# Substitutions in a minibinder against the SBT5.6 PA domain

The target is the PA domain of the subtilisin-like protease SBT5.6 from Arabidopsis thaliana.

Target sequence: FAPLVYASNVVVPGIALNETSQCLPNSLKPELVSGKVVLCLRGAGSRIGKGMEVKRAGGAGMILGNIAANGNEVPSDSHFVPTAGVTPTVVDKIL

Starting minibinder: MNLRLKRKQSRALAKMMKLVGDEFEEFTFPDDDSSENLEEFTEVFFPIMRMFVKEKEKKEFDRHVKEWKDLQKLLDQ

Structure prediction before any mutation:
């Protein structure tokens, strides 16, 4: 069972308080993310960029928490990690 | 790439998605990612999905999970 970590619990120092959940480039601590699934929230940054950051930090995959129900959106690429999008209800259950 | 197995696996996932309702959105499973990452991800994510399956449908959900995993083993060969 690979553990799940919430992005705001594994950020490097200096990340703005309102951006700690956003998986922004270079924001994650690799030593705490490696081999884990990371919960990232939508908001700032691109979805592609969030997945790239999780992969850079060695994460096994990303759960991407939606803030509002939107139409389906398919990531267009690439070397990303496994990813699933979830509603705010699921985010609340996970946290 | 074995497209038949991939299509069967997508159908197994679609069956899982029907049992969890609208709380989960489209999945991305990159073809060139490692099987270790995919295994670690699904060991976290499928139990989360299961939490949103009605009790009477959990056995059916588990069947679809097993089918998905069996297909993944074939794809990894």

Every structure and binding outcome described here is computed, not measured.

## Mutant 1

Q: Ile48, in the binder's second helix, rests against target Ile94. How does I48Y compare with the starting design, the initial reference?

A: It brings a large predicted loss, and the binder can no longer be placed reliably. Tyrosine may be too bulky or polar for this aliphatic contact.

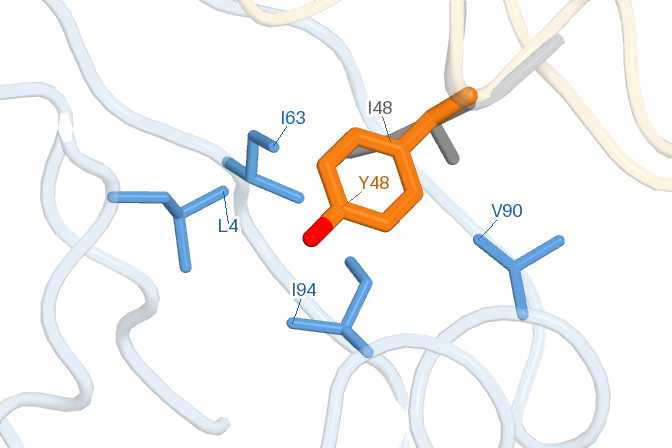
I48Y near target Leu4, Ile63, Val90 and Ile94, with the old side chain gray, the new one orange and target residues blue. Each close-up shows one of several predicted models, with close polar atoms joined by dashes; the text counts only contacts that most of the models share.

## Mutant 2

Q: Glu26, on the binder's strand, only grazes target Val74, Ala84 and Gly85. What does E26Y do?

A: The prediction is essentially unchanged. Tyr26 lies against target Gly85 and forms a backbone hydrogen bond with it, but binder Phe27 leaves target Ala84, so the changes may cancel.

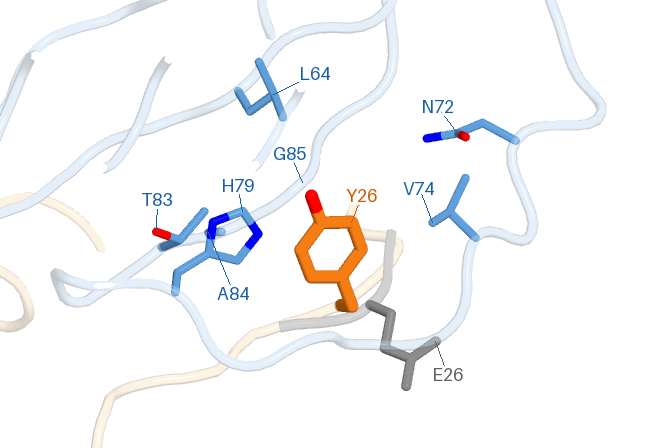
E26Y beside target Val74, Ala84 and Gly85.

## Mutant 3

Q: Binder loop residue Glu23 hydrogen-bonds to target Thr87 through backbone and side chain, and touches Thr89. How does E23I fare?

A: It underperforms heavily in silico, with no dependable binding arrangement. Isoleucine branches next to the backbone, which might disturb the loop's pairing with Thr87.

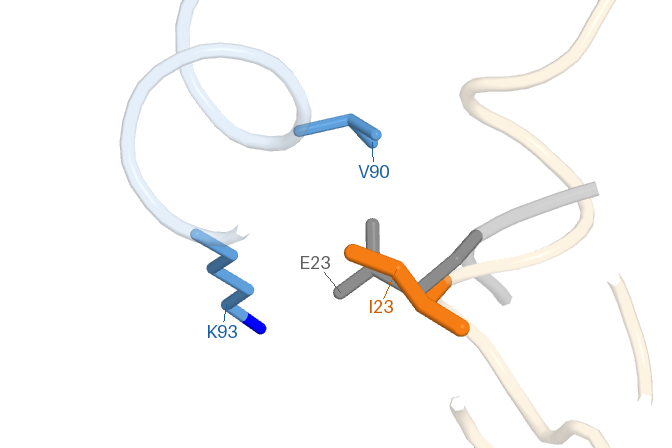
E23I near target Val90 and Lys93, with the old binder overlaid on the new pose.

## Mutant 4

Q: Binder Pro30 lies against target Phe80, Val81 and Pro82, while binder Val44 meets target Pro3, Leu4 and Val37. What follows from P30V+V44I?

A: A predicted loss. Val30 trades Pro82 for target His79, and Ile44 loses Leu4. Either could weaken the nonpolar fit, and their effects cannot be separated here.

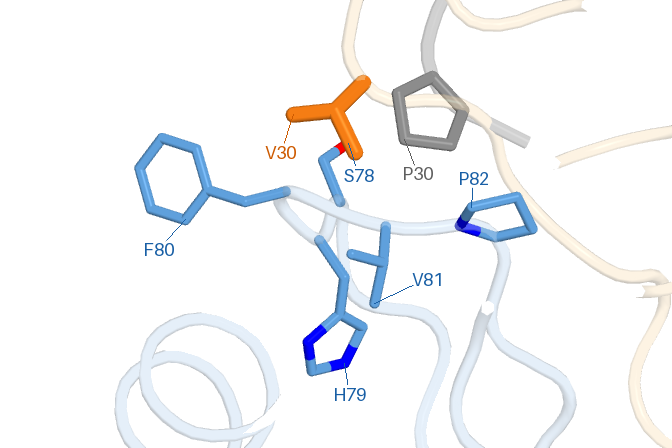
P30V along the target stretch from Ser78 to Pro82.

## Mutant 5

Q: Asp33, in a binder loop, touches target Pro82. What is the effect of D33V?

A: This mutant outperforms the start in silico and becomes the reference. Val33 keeps the Pro82 contact, though binder Leu38 loses its own. A nonpolar side chain probably suits the proline ring better than a carboxylate, which is costly to remove from water.

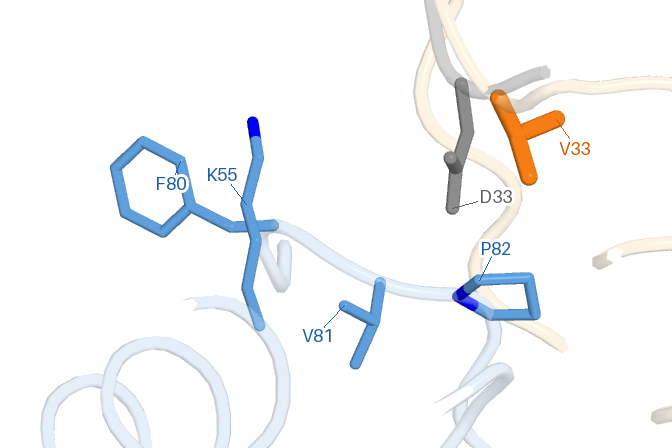
D33V with target Lys55, Phe80, Val81 and Pro82.

## Mutant 6

Q: Leu19, in the binder's first helix, has no lasting target contact. Binder Glu25 pairs its strand backbone with target Gly85 and touches Val74 and Ser76. How does L19K+E25L compare?

A: It is about level with the reference in silico. Lys19 stays out of the interface, while Leu25 keeps the pairing and reaches target Asn72, Val86 and Thr87. The backbone may matter more than the side chain at position 25.

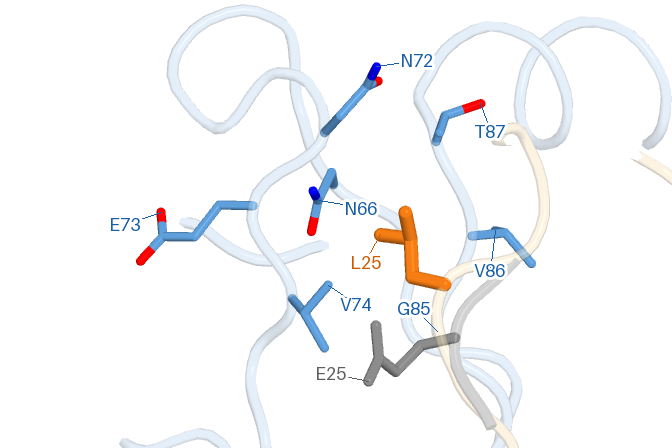
E25L among target Asn72, Val74, Gly85, Val86 and Thr87.

## Mutant 7

Q: Asn37, in the binder's second helix, sits against target Ala60. What happens with N37K?

A: There is a slight predicted loss. Lys37 keeps Ala60 and hydrogen-bonds to the backbone of target Gly58, but binder Phe41 and Val44 lose target Ala84 and Pro3, respectively. The new bond may come at the cost of helix packing.

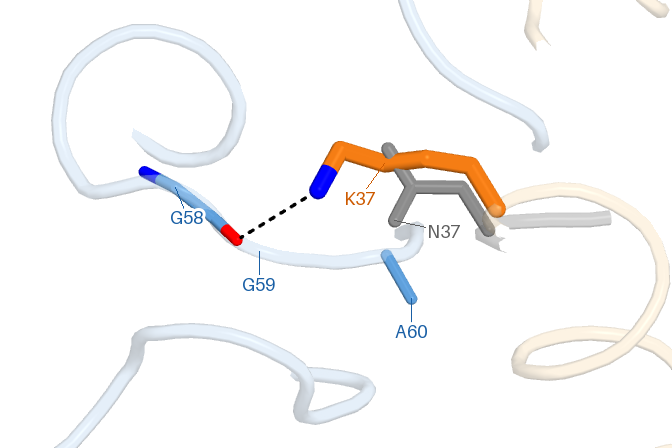
N37K beside target Gly58, Gly59 and Ala60.

## Mutant 8

Q: Binder Glu23 bonds to target Thr87, and Phe41, in the binder's second helix, covers target Val37, Gly61, Pro82, Thr83 and Ala84. What does E23L+F41W give?

A: The predicted loss is large, and no convincing complex emerges. Tryptophan may overfill the phenylalanine's site, although this pair alone cannot show which substitution is responsible.

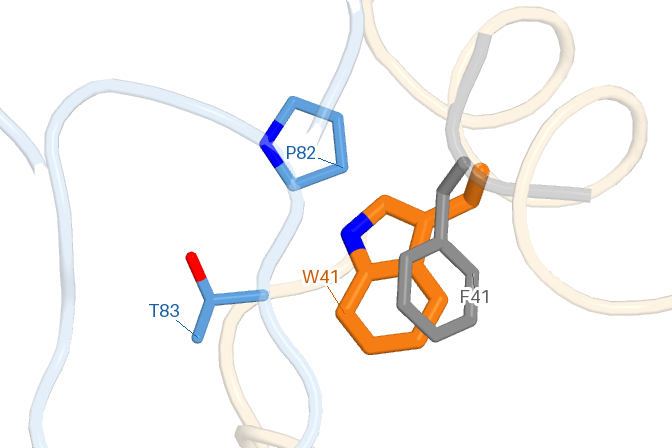
F41W near target Pro82 and Thr83, with the old binder superimposed on the new pose.

## Mutant 9

Q: Met51, late in the binder's second helix, touches target Phe1 and Lys93. How does M51L perform?

A: It roughly ties the reference in silico. Leu51 retains only Lys93, suggesting that the Phe1 contact is dispensable and that either nonpolar side chain serves.

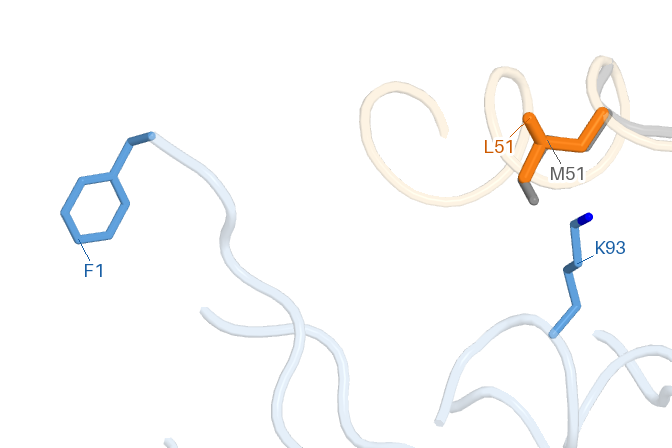
M51L with target Phe1 and Lys93.

## Mutant 10

Q: Binder Pro30 still lies against target Phe80, Val81 and Pro82. What comes of P30F?

A: There is no appreciable predicted change. Phe30 instead meets target Ser76, Asp77, Ser78 and His79, which may compensate for the contacts it leaves. Proline itself appears not to be essential.

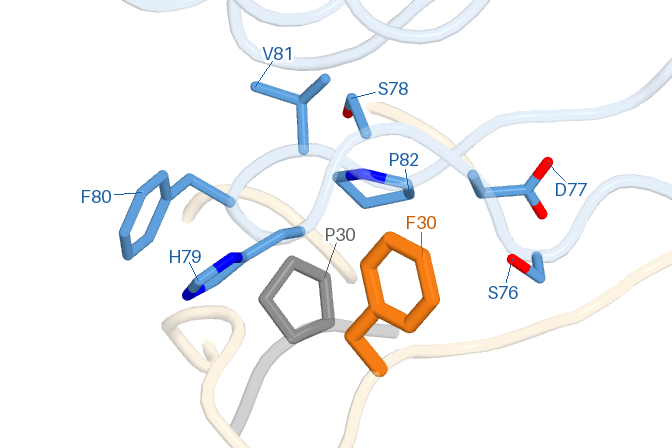
P30F along the target stretch from Ser76 to Pro82.

## Mutant 11

Q: Glu40, in the binder's second helix, contacts target Pro3 and Ala60. How does E40T fare?

A: A slight predicted gain makes this the reference, now carrying D33V+E40T. Thr40 touches only Ala60, so added contacts do not explain the result. A smaller, uncharged residue may sit more comfortably by this nonpolar surface.

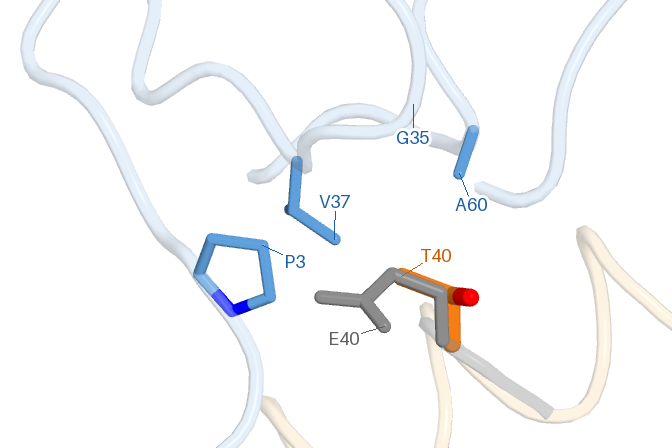
E40T near target Pro3, Gly35, Val37 and Ala60.

## Mutant 12

Q: Binder Glu23 hydrogen-bonds to target Thr87 and touches Thr89. What does E23L do by itself?

A: The outcome is about neutral in silico. Leu23 gives up the side-chain hydrogen bond but keeps the backbone bonds and the Thr89 contact. This suggests that shape, rather than lost charge, hurt E23I, and points to F41W in mutant 8, although the references differ somewhat.

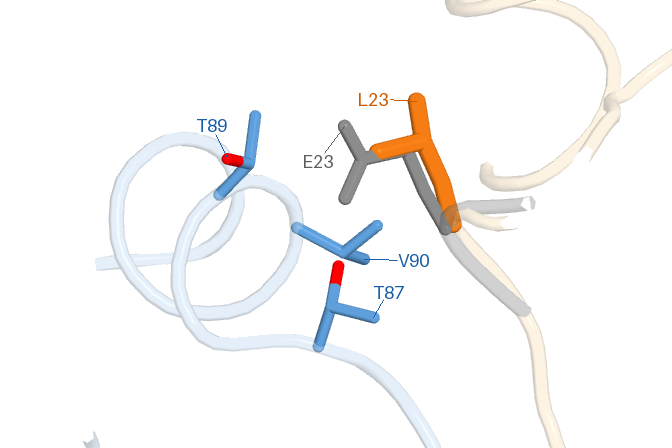
E23L beside target Thr87, Thr89 and Val90.

## Mutant 13

Q: Binder Phe41 spans target Val37, Gly61 and Pro82 through Ala84. What is the result of F41T?

A: It underperforms by a wide margin in silico, leaving the binder's placement uncertain. Threonine probably cannot cover this patch. Taken with mutant 8, this suggests a site closely matched to phenylalanine.

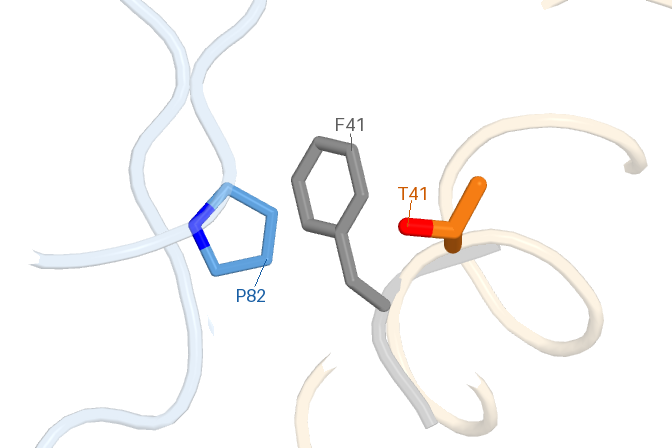
F41T near target Pro82, with the old binder overlaid on the new pose.

## Mutant 14

Q: Phe24, in the loop before the binder's strand, leans on target Val86 and Val90. How does F24K compare?

A: A large predicted loss follows. Lys24 finds no stable partner, and the binder shifts so that its Glu26 replaces Glu23 in pairing with target Thr87. The aromatic ring likely holds the strand in register through nonpolar packing that lysine cannot supply.

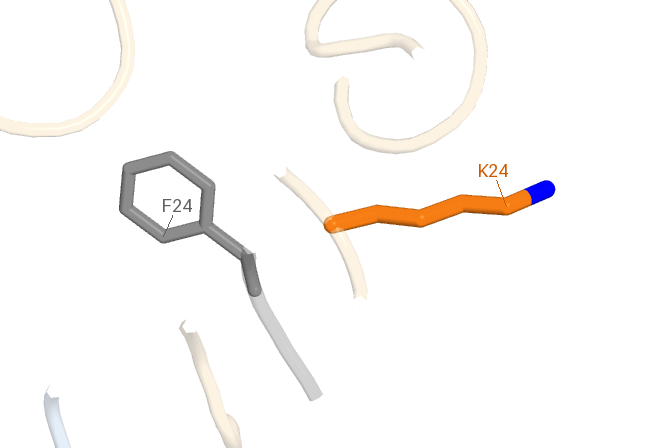
F24K with the old binder overlaid on the new pose and no target residue near enough to draw.

## Mutant 15

Q: Glu43, in the binder's second helix, just brushes target Ala2. What does E43Y do?

A: It greatly underperforms the reference in silico. Tyr43 merely skims target Pro3. Elsewhere, binder Glu25 nears the like-charged target Glu73, and binder Phe29 leaves target Pro82. These modest changes do not clearly explain so large an effect.

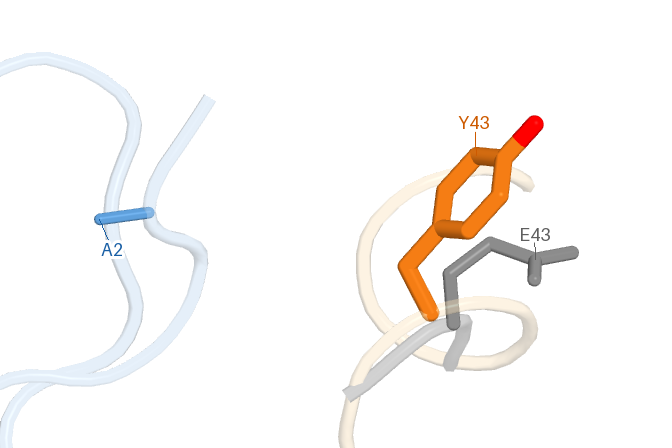
E43Y beside target Ala2.

## Mutant 16

Q: Phe27, on the binder's strand, contacts target Ala84, and Phe29, in the following binder loop, contacts target Pro82. How does F27V+F29I perform?

A: It yields a predicted gain and becomes the reference. Val27 keeps Ala84, Ile29 hardly reaches Pro82, and binder Phe45 loses target Ile63 and Val86, so contacts do not account for the gain. Beta-branched residues may favor an extended backbone here, but neither substitution can be credited alone.

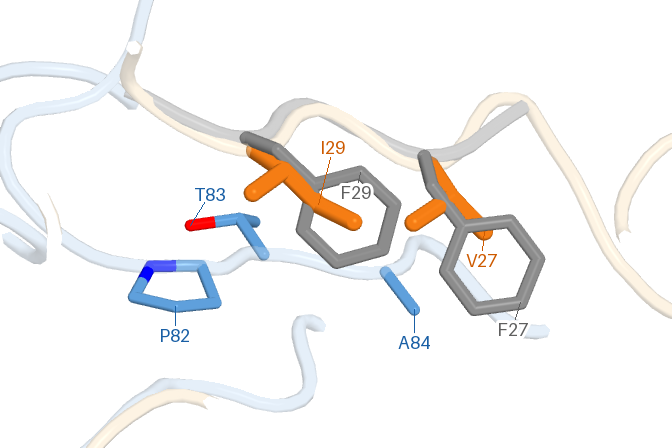
F27V+F29I beside target Pro82, Thr83 and Ala84.

## What this target wants from a binder

The best design overall carries F27V+F29I+D33V+E40T, a large predicted gain over the start.

Final sequence: MNLRLKRKQSRALAKMMKLVGDEFEEVTIPDDVSSENLETFTEVFFPIMRMFVKEKEKKEFDRHVKEWKDLQKLLDQ

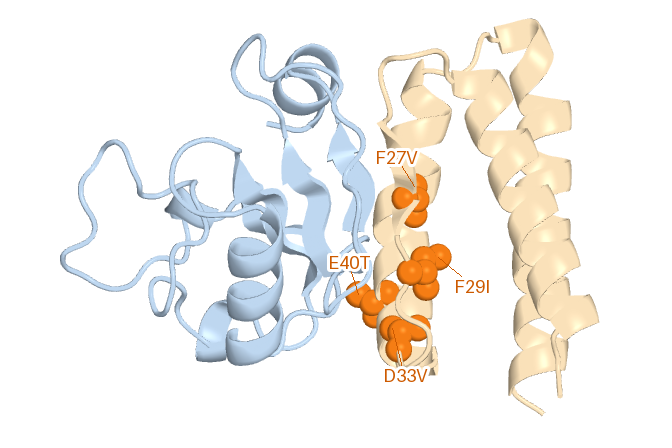
The final complex, with the target pale blue, the binder pale orange and side chains that differ from the start as orange spheres.

The predictions favor backbone pairing of binder positions 23, 25 and 28 with target Thr87, Gly85 and Thr83, supported by well-fitted nonpolar side chains. The clearest are binder Phe24 on target Val86 and Val90, binder Phe41 on the target patch around Val37 and Pro82, and binder Ile48 on target Ile94. They also favor compact, uncharged residues at binder positions 33 and 40, and Val27 together with Ile29.

Binder positions 19, 25, 26, 30 and 51 tolerate some change without predicted benefit, and position 23 accepts glutamate or leucine. The predictions argue strongly against isoleucine at 23, lysine at 24, threonine and probably tryptophan at 41, and tyrosine at 43 or 48. They also disfavor P30V+V44I and, slightly, lysine at 37.